The target was an ABM domain-containing protein from Actinomycetota, and the sequence used may be just one domain of it. The site comprised a helical surface, neighboring strands and a loop, and the binder was a 118-residue nanobody (VHH). All structures and effects were computed, with each outcome decided by a predicted interface and none by an assay.

Target sequence: MMATQVVRHFSSAVDPSDVDRVRRLFLEDVRPAFAGLPGCLGIELLINVTSNAGGLVDGMAMSRWESREAMDDALASRGVQEALVRITQFLRQEPVTRTFEVTA

Starting nanobody: QVQLVEYGGGSVQAGGYLRLSCVASGSTKYIYTMGWYRQAPGKERELVASISKLGRTNYADSVKGRFTISRDNAKNTVYLQMNSLKPEDTAVYYCAAGLAFTDRVNYWGQGTQVTVSS

Folding the sequences together gives this model.
């Protein structure tokens, strides 16, 4: 039995002065909270290198999962929620999330 | 692990107003989105309004301009000011809460009846 893998995009923006601190929180808190969770195939932090005017740095956390259900359970877990709470204080835009099935 | 309790339901005449509140308790620091859904007899539960921890609001088209959602993060409380009420607003109104960026409502209240008579 195989469930369809999914990829989740979590996009927002931060002040340029917070980029290093956000990157550090990702490496120290977010990635470890995701690692080892059932069905998590990885998570990466991406920074938009073609940032527009407006003085913010766009970024995205991209994660891959064995199934939609594994992703939903993991996002509700205490460890992930604790990491997300630490990150949300730096977000200067309402986050946009998208979830994609892997079809090819 | 999170409990939601609604207050403020009741009966009013068409054109009247009501203010609902919902207090969250328990593990509330992880709540990101709070809001209100409603369910009339024979219909599916539908979103009325929601508000994120950062203040982004969403409203059903049927209530825009009449209902206002607001939130007090320090009190873990969400409010729904309902003005210009119509008989079609009659429903059980449910408080709802979601964890950071999950795609679902993670917690529901017990519901409070709102009845609008002509």
């Amino acid at each position: 039995m195989m469930a369809t893998q999914v990829v989740r995009h979590f996009s927002s923006a931060v002040d340029p002065s917070d980029v290093d601190r956000v990157r550090r929180l990702f490496l120290e808190d977010v990635r470890p909270a995701f690692a080892g969770l059932p069905g998590c195939l990885g998570i990466e932090l991406l920074i938009n290198v073609t940032s527009n005017a407006g003085g913010l740095v766009d970024g995205m956390a991209m994660s891959r999962w064995e199934s939609r259900e594994a992703m939903d359970d993991a996002l509700a877990s205490r460890g992930v929620q604790e990491a997300l709470v630490r990150i949300t204080q730096f977000l200067r835009q309402e986050p946009v999330t998208r979830t994609f099935e892997v079809t090819a | 692990q999170v409990q939601l309790v609604e207050y403020g339901g009741g009966s009013v005449q068409a054109g009247g107003y009501l203010r609902l509140s919902c207090v969250a308790s328990g593990s509330t620091k992880y709540i990101y989105t709070m809001g209100w859904y409603r369910q009339a007899p024979g219909k599916e539960r539908e979103l009325v309004a929601s508000i994120s921890k950062l203040g982004r609001t969403n409203y059903a088209d049927s209530v825009k301009g009449r209902f206002t959602i607001s939130r007090d993060n320090a009190k873990n409380t969400v409010y729904l000011q309902m003005n210009s009420l119509k008989p079609e607003d009659t429903a059980v109104y449910y408080c709802a809460a979601g964890l950071a960026f999950t795609d679902r409502v993670n917690y529901w209240g017990q519901g409070t009846q709102v009845t609008v008579s002509s």

Numbering is sequential along each chain and follows no antibody scheme. All changes were in the binder, and each variant was compared with its parent, the best design up to that point.

## Variant 1: position 52

The change was S to R at position 52, in CDR2, where serine hydrogen-bonded to E94 in the target loop. Predicted binding was reduced. The model found no reliable pose, and despite its complementary charge, arginine may have been too long for these surroundings.

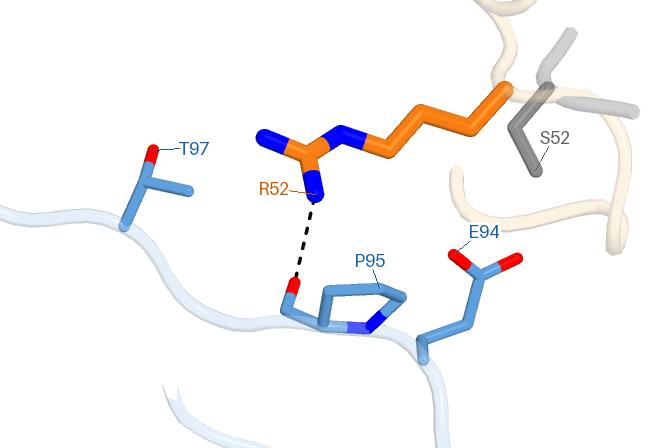
S to R at position 52 near target E94, P95 and T97, with the old side chain gray, the new one orange and target residues blue. Here and below, any dashes link polar atoms that lie close in one sampled model; the text goes by what most predictions agree on, which may be fewer bonds.

## Variant 2: position 52

The same serine, a partner of target E94, was changed from S to N. The calculation disfavored this variant and could not place it confidently. Asparagine can also donate hydrogen bonds, but its geometry may have suited the position less well.

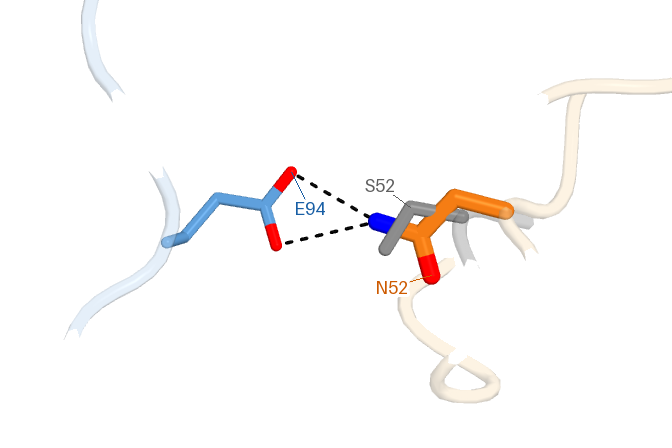
S to N at position 52 beside target E94.

## Variant 3: positions 32, 100, 103 and 104

The changes were Y to L at position 32 in CDR1 and, in CDR3, A to M at 100, D to I at 103 and R to D at 104. Y32 had hydrogen-bonded to target E94, and the A100 backbone to target Q81. D103 had formed a salt bridge with target R8 while lying near target D72, and R104 had grazed target D72, D73 and A76.

By the model, this variant was less likely to bind. Its pose was uncertain. Removing polar partners and placing an acid near target acids were plausible costs, but could not be separated.

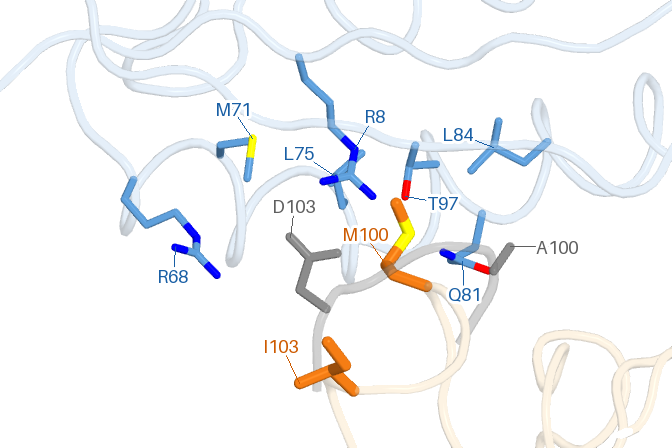
D to I at position 103 and A to M at 100, laid onto the parent's pose near target R8, R68, L75 and Q81.

## Variant 4: positions 30, 99, 101 and 102

This variant combined Y to K at position 30 in CDR1 with L to T at 99, F to R at 101 and T to E at 102 in CDR3. Y30 had lain against target Q81, E82 and V85, hydrogen-bonding to E82. L99 had touched target A76 and Q81, and T102 target L75. F101 had contacted target F10, T88 and P95, with a backbone hydrogen bond to R8.

Predicted binding fell, and no dependable pose emerged. Together, the changes probably brought too much charge to a largely nonpolar surface.

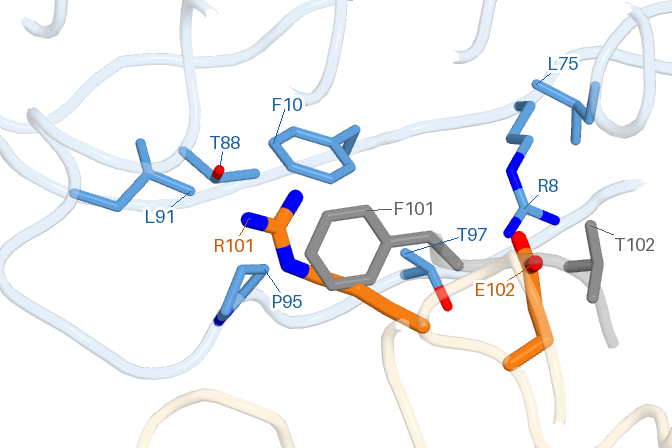
F to R at position 101 and T to E at 102, laid onto the parent's pose near target R8, F10, L75 and P95.

## Variant 5: position 30

The change was Y to F at position 30, where tyrosine rested on target Q81, E82 and V85 and hydrogen-bonded to E82. The calculation favored it, and it became the parent.

Phenylalanine lost the hydrogen bond but kept the packing and reached target R78. Binder K29 gained a salt bridge with target E82, although it also approached R78, and binder Y32 met target P95. The hydroxyl appeared dispensable, and its removal may have freed E82 for the lysine.

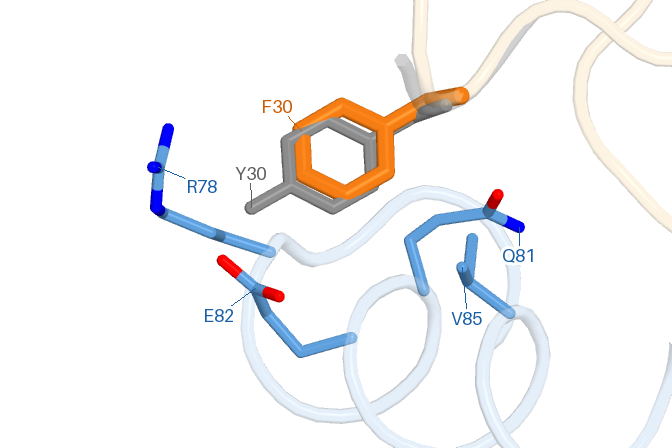
Y to F at position 30 among target R78, Q81, E82 and V85.

## Variant 6: position 100

Alanine, which had contributed a backbone hydrogen bond to target Q81, was changed from A to I at position 100. Predicted binding improved, and the change was carried forward with F30.

Isoleucine kept that bond and packed against target Q81, L84, V85 and T88. Binder F101 gained contact with T88, while binder Y32 left target P95. The branched side chain probably covered nonpolar helix surface beyond alanine's reach.

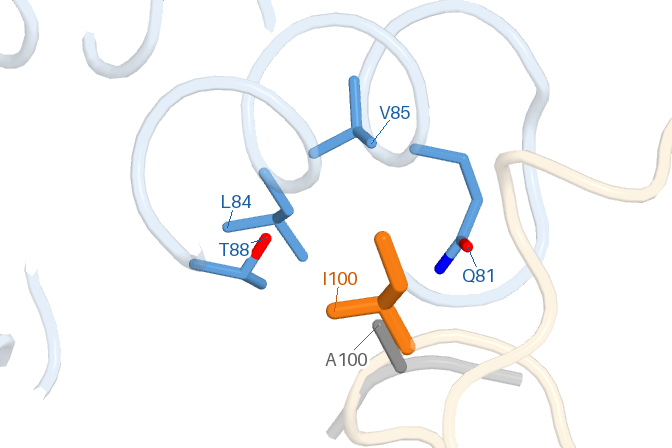
A to I at position 100 beside target Q81, L84, V85 and T88.

## Variant 7: position 30

The change was F to R at position 30, whose ring had covered target R78, Q81, E82 and V85. The model made this variant much less likely to bind. Arginine packed only on Q81 and lay near R78, and binder K29 lost its salt bridge with E82. Repulsion from R78 probably compounded the lost packing.

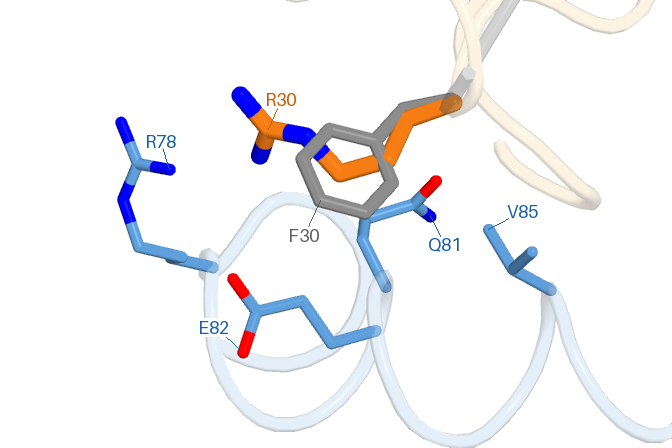
F to R at position 30 near target R78, Q81, E82 and V85.

## Variant 8: positions 30 and 102

F to W at position 30 was paired with T to Y at 102. F30 had rested on target R78, Q81, E82 and V85, and T102 on target L75 and A76. The pair was strongly disfavored by the calculation. With no trustworthy pose, crowding by either larger side chain remained only a possibility.

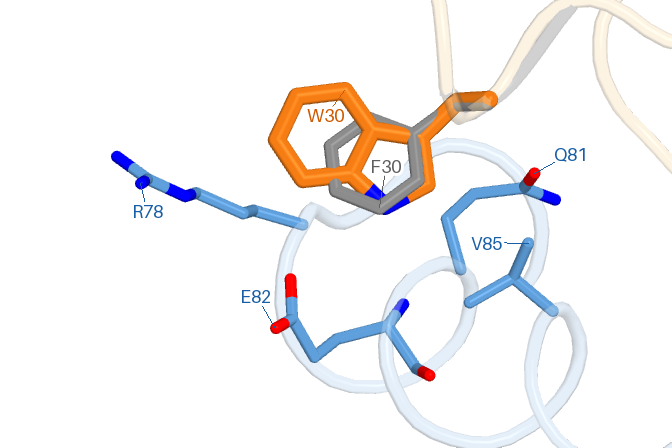
F to W at position 30 near target R78, Q81, E82 and V85.

## Variant 9: position 52

S to R at position 52 was tested in the parent carrying F30 and I100, where serine still hydrogen-bonded to target E94. Predicted binding was greatly reduced.

Arginine lay against E94 without a hydrogen bond or salt bridge, and binder L54 also met E94. Binder D103 lost a hydrogen bond to target T97 and approached the like-charged D72. In this setting, the longer side chain may have shifted the interface unfavorably.

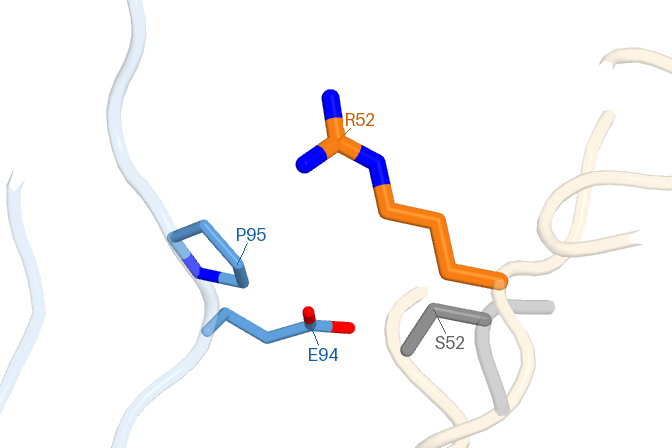
S to R at position 52 beside target E94 and P95.

## Variant 10: positions 52 and 104

S to R at position 52 was combined with R to H at 104. The serine had bonded to target E94, and the arginine had only brushed target D72. The calculation disfavored the combination.

R52 now packed and formed a salt bridge with E94 and hydrogen-bonded to the target P95 backbone. H104 rested on D72, and binder L54 on E94. The deficit was smaller than with R52 alone, but these added contacts did not explain why it persisted.

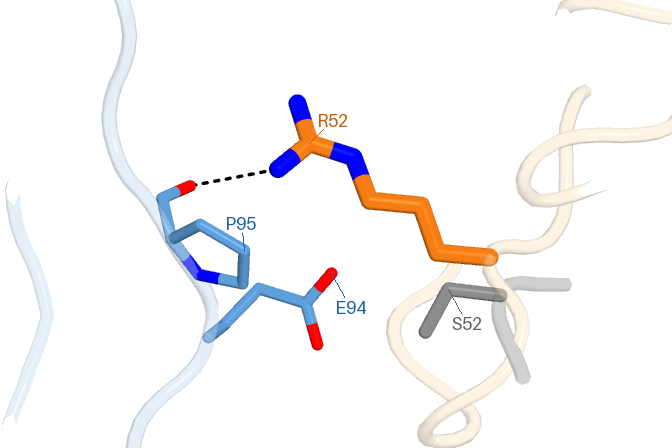
S to R at position 52 with target E94 and P95.

## Variant 11: positions 30, 54, 100 and 101

The changes were F to H at position 30, L to W at 54 in CDR2, I to L at 100 and F to N at 101. F30 had covered target R78, Q81, E82 and V85, while L54 had skimmed target L91, Q93, E94 and P95. I100 had packed on target Q81, L84, V85 and T88, and F101 on target F10, L84, T88 and P95.

By the model, binding became less likely. H30 retained Q81 and V85, W54 met E94 and P95, and L100 touched F10 and T88. N101 contacted F10 and target L75 and added a hydrogen bond to target R8. Binder R56 gained a salt bridge with E94, but the binder's K29 and D103 lost their bonds to target E82 and T97. Poorer nonpolar coverage, including of L84, may have outweighed the gains.

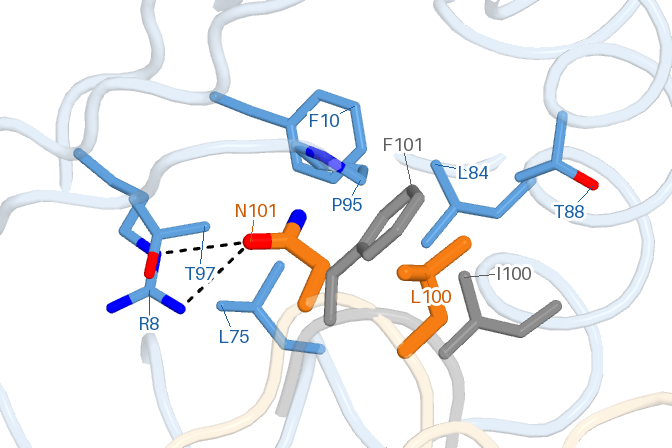
F to N at position 101 and I to L at 100 among target R8, F10, L75, L84 and T88.

## Variant 12: positions 30 and 101

F to T at position 30 accompanied F to K at 101. The first ring had contacted target R78, Q81, E82 and V85, and the second target F10, L84, T88 and P95. Predicted binding dropped sharply, and the pose was unresolved. Lysine in a nonpolar patch near target R8 was a plausible cause, though it was not tested alone.

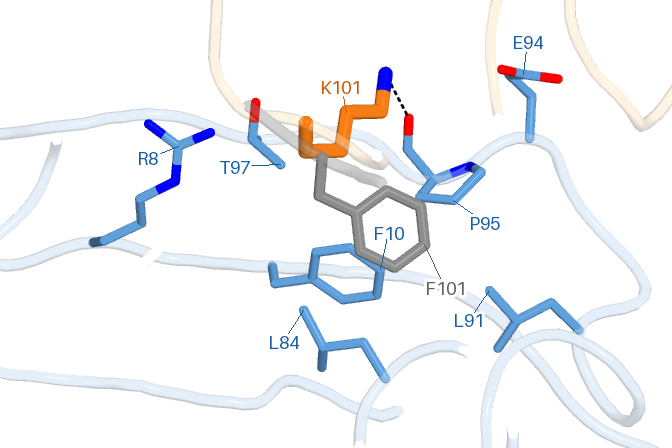
F to K at position 101 near target R8, F10, L84 and P95.

## Variant 13: positions 56 and 100

The changes were R to L at position 56 in CDR2 and I to F at 100. R56 had leaned on target E94, and I100 on target Q81, L84, V85 and T88. The calculation strongly disfavored this variant.

L56 still touched E94. F100 kept L84, T88 and the backbone bond to Q81, but traded packing on Q81 and V85 for target F10 and L91, while binder F101 lost T88. Adjacent rings may have competed for space, or leucine may have suited the acidic E94 poorly.

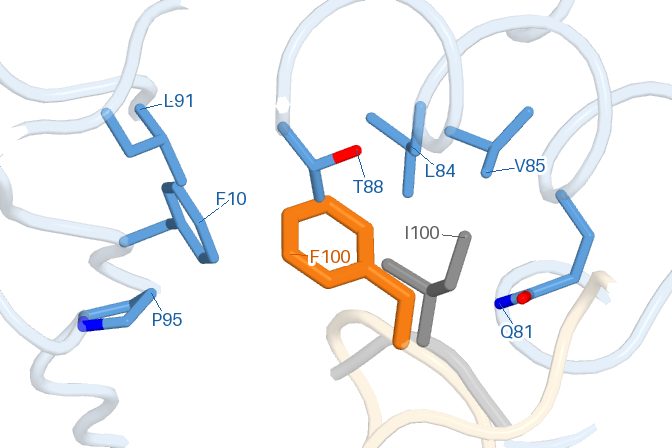
I to F at position 100 among target F10, L84, V85, T88 and L91.

## Variant 14: position 32

The change was Y to R at position 32, where tyrosine packed on and hydrogen-bonded to target E94. The variant was far less likely to bind, by the model. Arginine formed a salt bridge with E94, but binder I100 lost target L84 and binder F101 lost target P95. The charge pair apparently came at the expense of CDR3 packing.

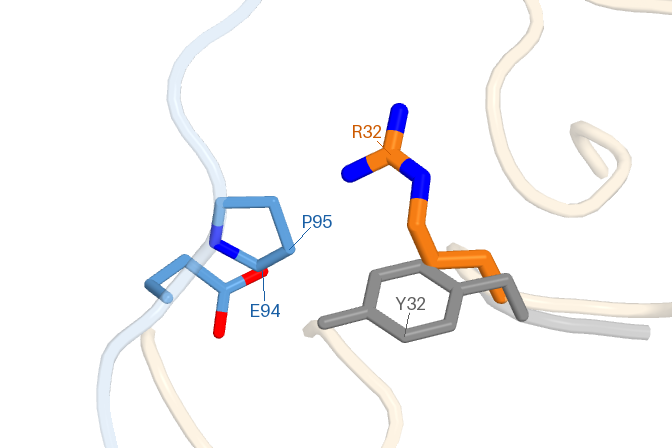
Y to R at position 32 beside target E94 and P95.

## Variant 15: position 29

K to S at position 29, in CDR1, replaced a lysine that was salt-bridged to target E82. Predicted binding was reduced. Serine scarcely reached target V85, and although binder Y32 regained target P95, this seemingly did not replace the lysine's contribution.

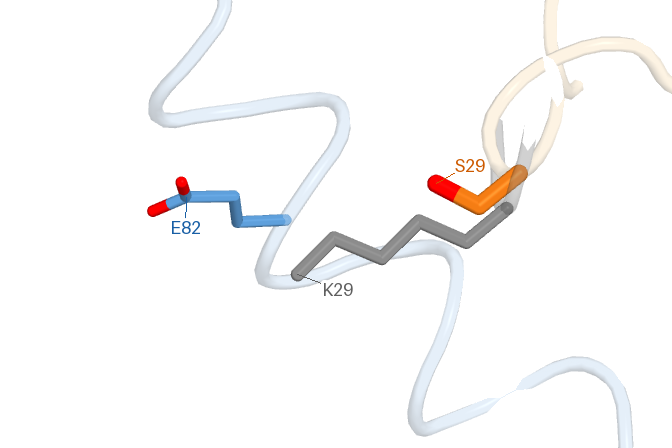
K to S at position 29 near target E82.

## Variant 16: position 52

S to N at position 52 was tested in the parent carrying F30 and I100, again replacing a hydrogen-bond partner of target E94. It was heavily disfavored by the calculation. As before, the pose was unreliable, suggesting that asparagine could not reproduce serine's fit.

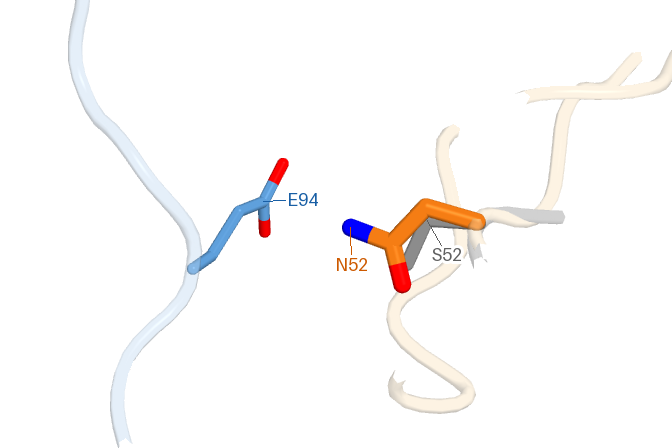
S to N at position 52 near target E94.

## Variant 17: positions 56 and 101

R to S at position 56 was paired with F to M at 101. R56 had lain against target E94, and F101 against target F10, L84, T88 and P95, with a backbone bond to R8. The model rated this variant more likely to bind, and both changes entered the parent.

S56 still touched E94, and M101 kept F10, L84 and the backbone bond. Binder Y32 gained P95, whereas binder D103 lost its salt bridge with R8. The contacts did not readily explain the gain. Flexible methionine may have fitted better beside I100, but neither change was isolated.

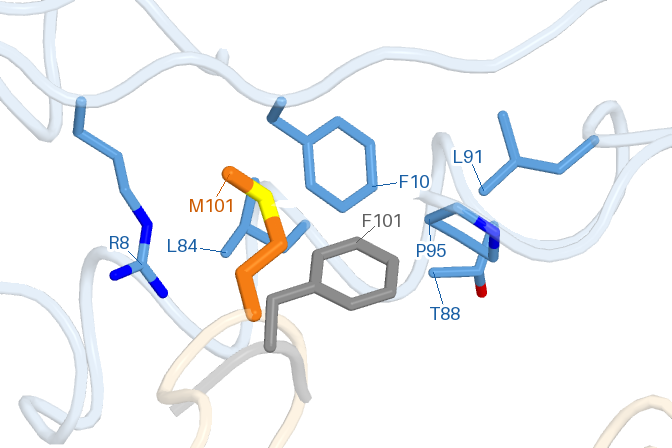
F to M at position 101 among target R8, F10, L84, T88 and P95.

## Variant 18: positions 30, 32, 56 and 99

The changes were F to N at position 30, Y to K at 32, S to K at 56 and L to T at 99. F30 had covered target R78, Q81, E82 and V85, and L99 target A76 and Q81. Y32 had bonded to target E94 and packed on E94 and P95, while S56 had touched E94.

Predicted binding was much reduced, with no credible pose. Losing nonpolar surface while clustering lysines around E94 may have been responsible.

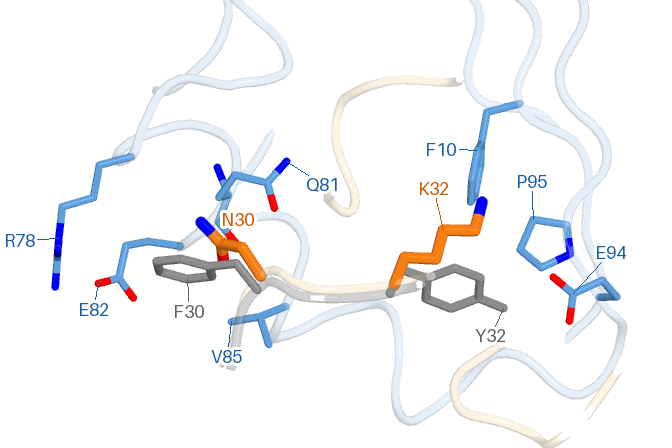
F to N at position 30 and Y to K at 32, laid onto the parent's pose near target Q81, E82, E94 and P95.

## Variant 19: positions 30, 32, 52 and 54

This variant combined F to S at position 30, Y to L at 32, S to R at 52 and L to F at 54. F30 had rested on target R78, Q81, E82 and V85. Y32 and S52 had hydrogen-bonded to target E94, with Y32 also packing on E94 and P95. L54 had made only glancing contact with the target loop.

The calculation favored the variant, and all its changes were kept. F54 packed along target L91, R92, Q93, E94 and P95 and made a backbone hydrogen bond to E94. R52 lay on E94 and bonded to the P95 backbone, L32 touched P95, and S30 retained only Q81. Binder S56 gained a hydrogen bond to E94, and binder I100 reached target F10. Binder K29 left R78 and E82 for V85, and binder L99 lost target A76.

Fuller coverage of the loop probably offset the losses on the helix. Smaller neighbors at positions 32 and 56 may have made room for R52, previously disfavored, but no single change could be credited.

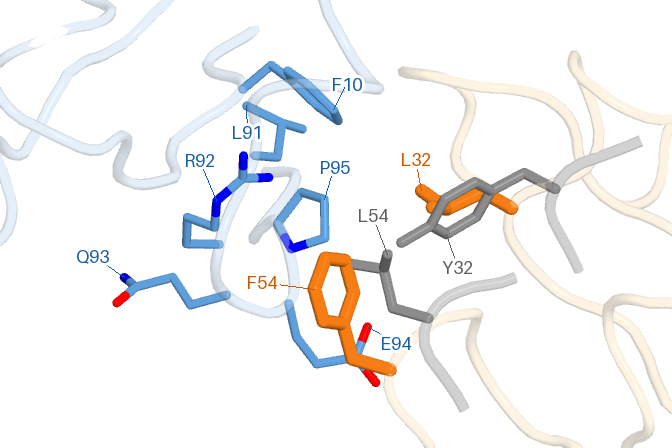
L to F at position 54 and Y to L at 32 near target L91, R92, Q93, E94 and P95.

## Final design and preferences of the target

Variant 19 was the best design overall, with a confidently modelled interface and predicted binding far better than at the start. It differed from the starting nanobody at S30, L32, R52, F54, S56, I100 and M101.

Final nanobody: QVQLVEYGGGSVQAGGYLRLSCVASGSTKSILTMGWYRQAPGKERELVASIRKFGSTNYADSVKGRFTISRDNAKNTVYLQMNSLKPEDTAVYYCAAGLIMTDRVNYWGQGTQVTVSS

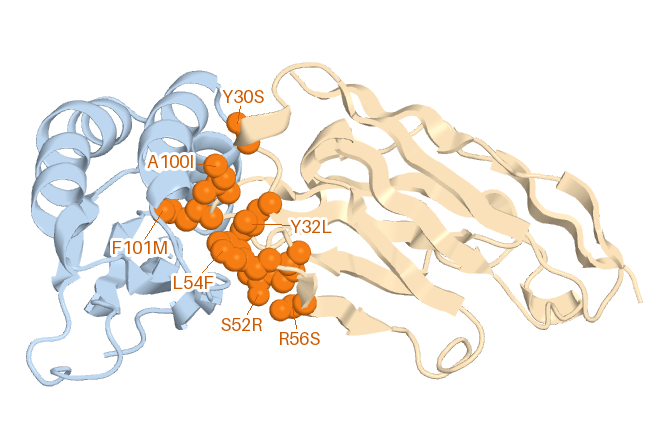
The final complex, with the target pale blue, the binder pale orange and side chains that differ from the start shown as orange spheres.

The predictions favored a nonpolar CDR3 core, with isoleucine at position 100 and methionine or phenylalanine at 101. These covered target F10, L84, V85 and T88, while their backbones bonded to target Q81 and R8. Around this core in the final design, binder L99 and T102 touched target Q81 and L75, D103 paired with target R8 and R68, and R104 paired with target D72.

At the target loop from L91 to P95, the favored combination was an aromatic ring at position 54, leucine at 32, arginine at 52 and serine at 56, with hydrogen bonds to E94 and the P95 backbone. Without those companions, serine was preferred at 52. On the helix, lysine was favored over serine at position 29. Phenylalanine was favored over tyrosine at 30, although serine served there in the final combination.

The calculation disfavored arginine at position 30 or 32 and asparagine at 52. Variants with a charged or polar residue at 101, or an aromatic ring at 100 or 102, also fared poorly, though always alongside other changes. Adding a salt bridge to target E94 was not in itself enough to improve predicted binding.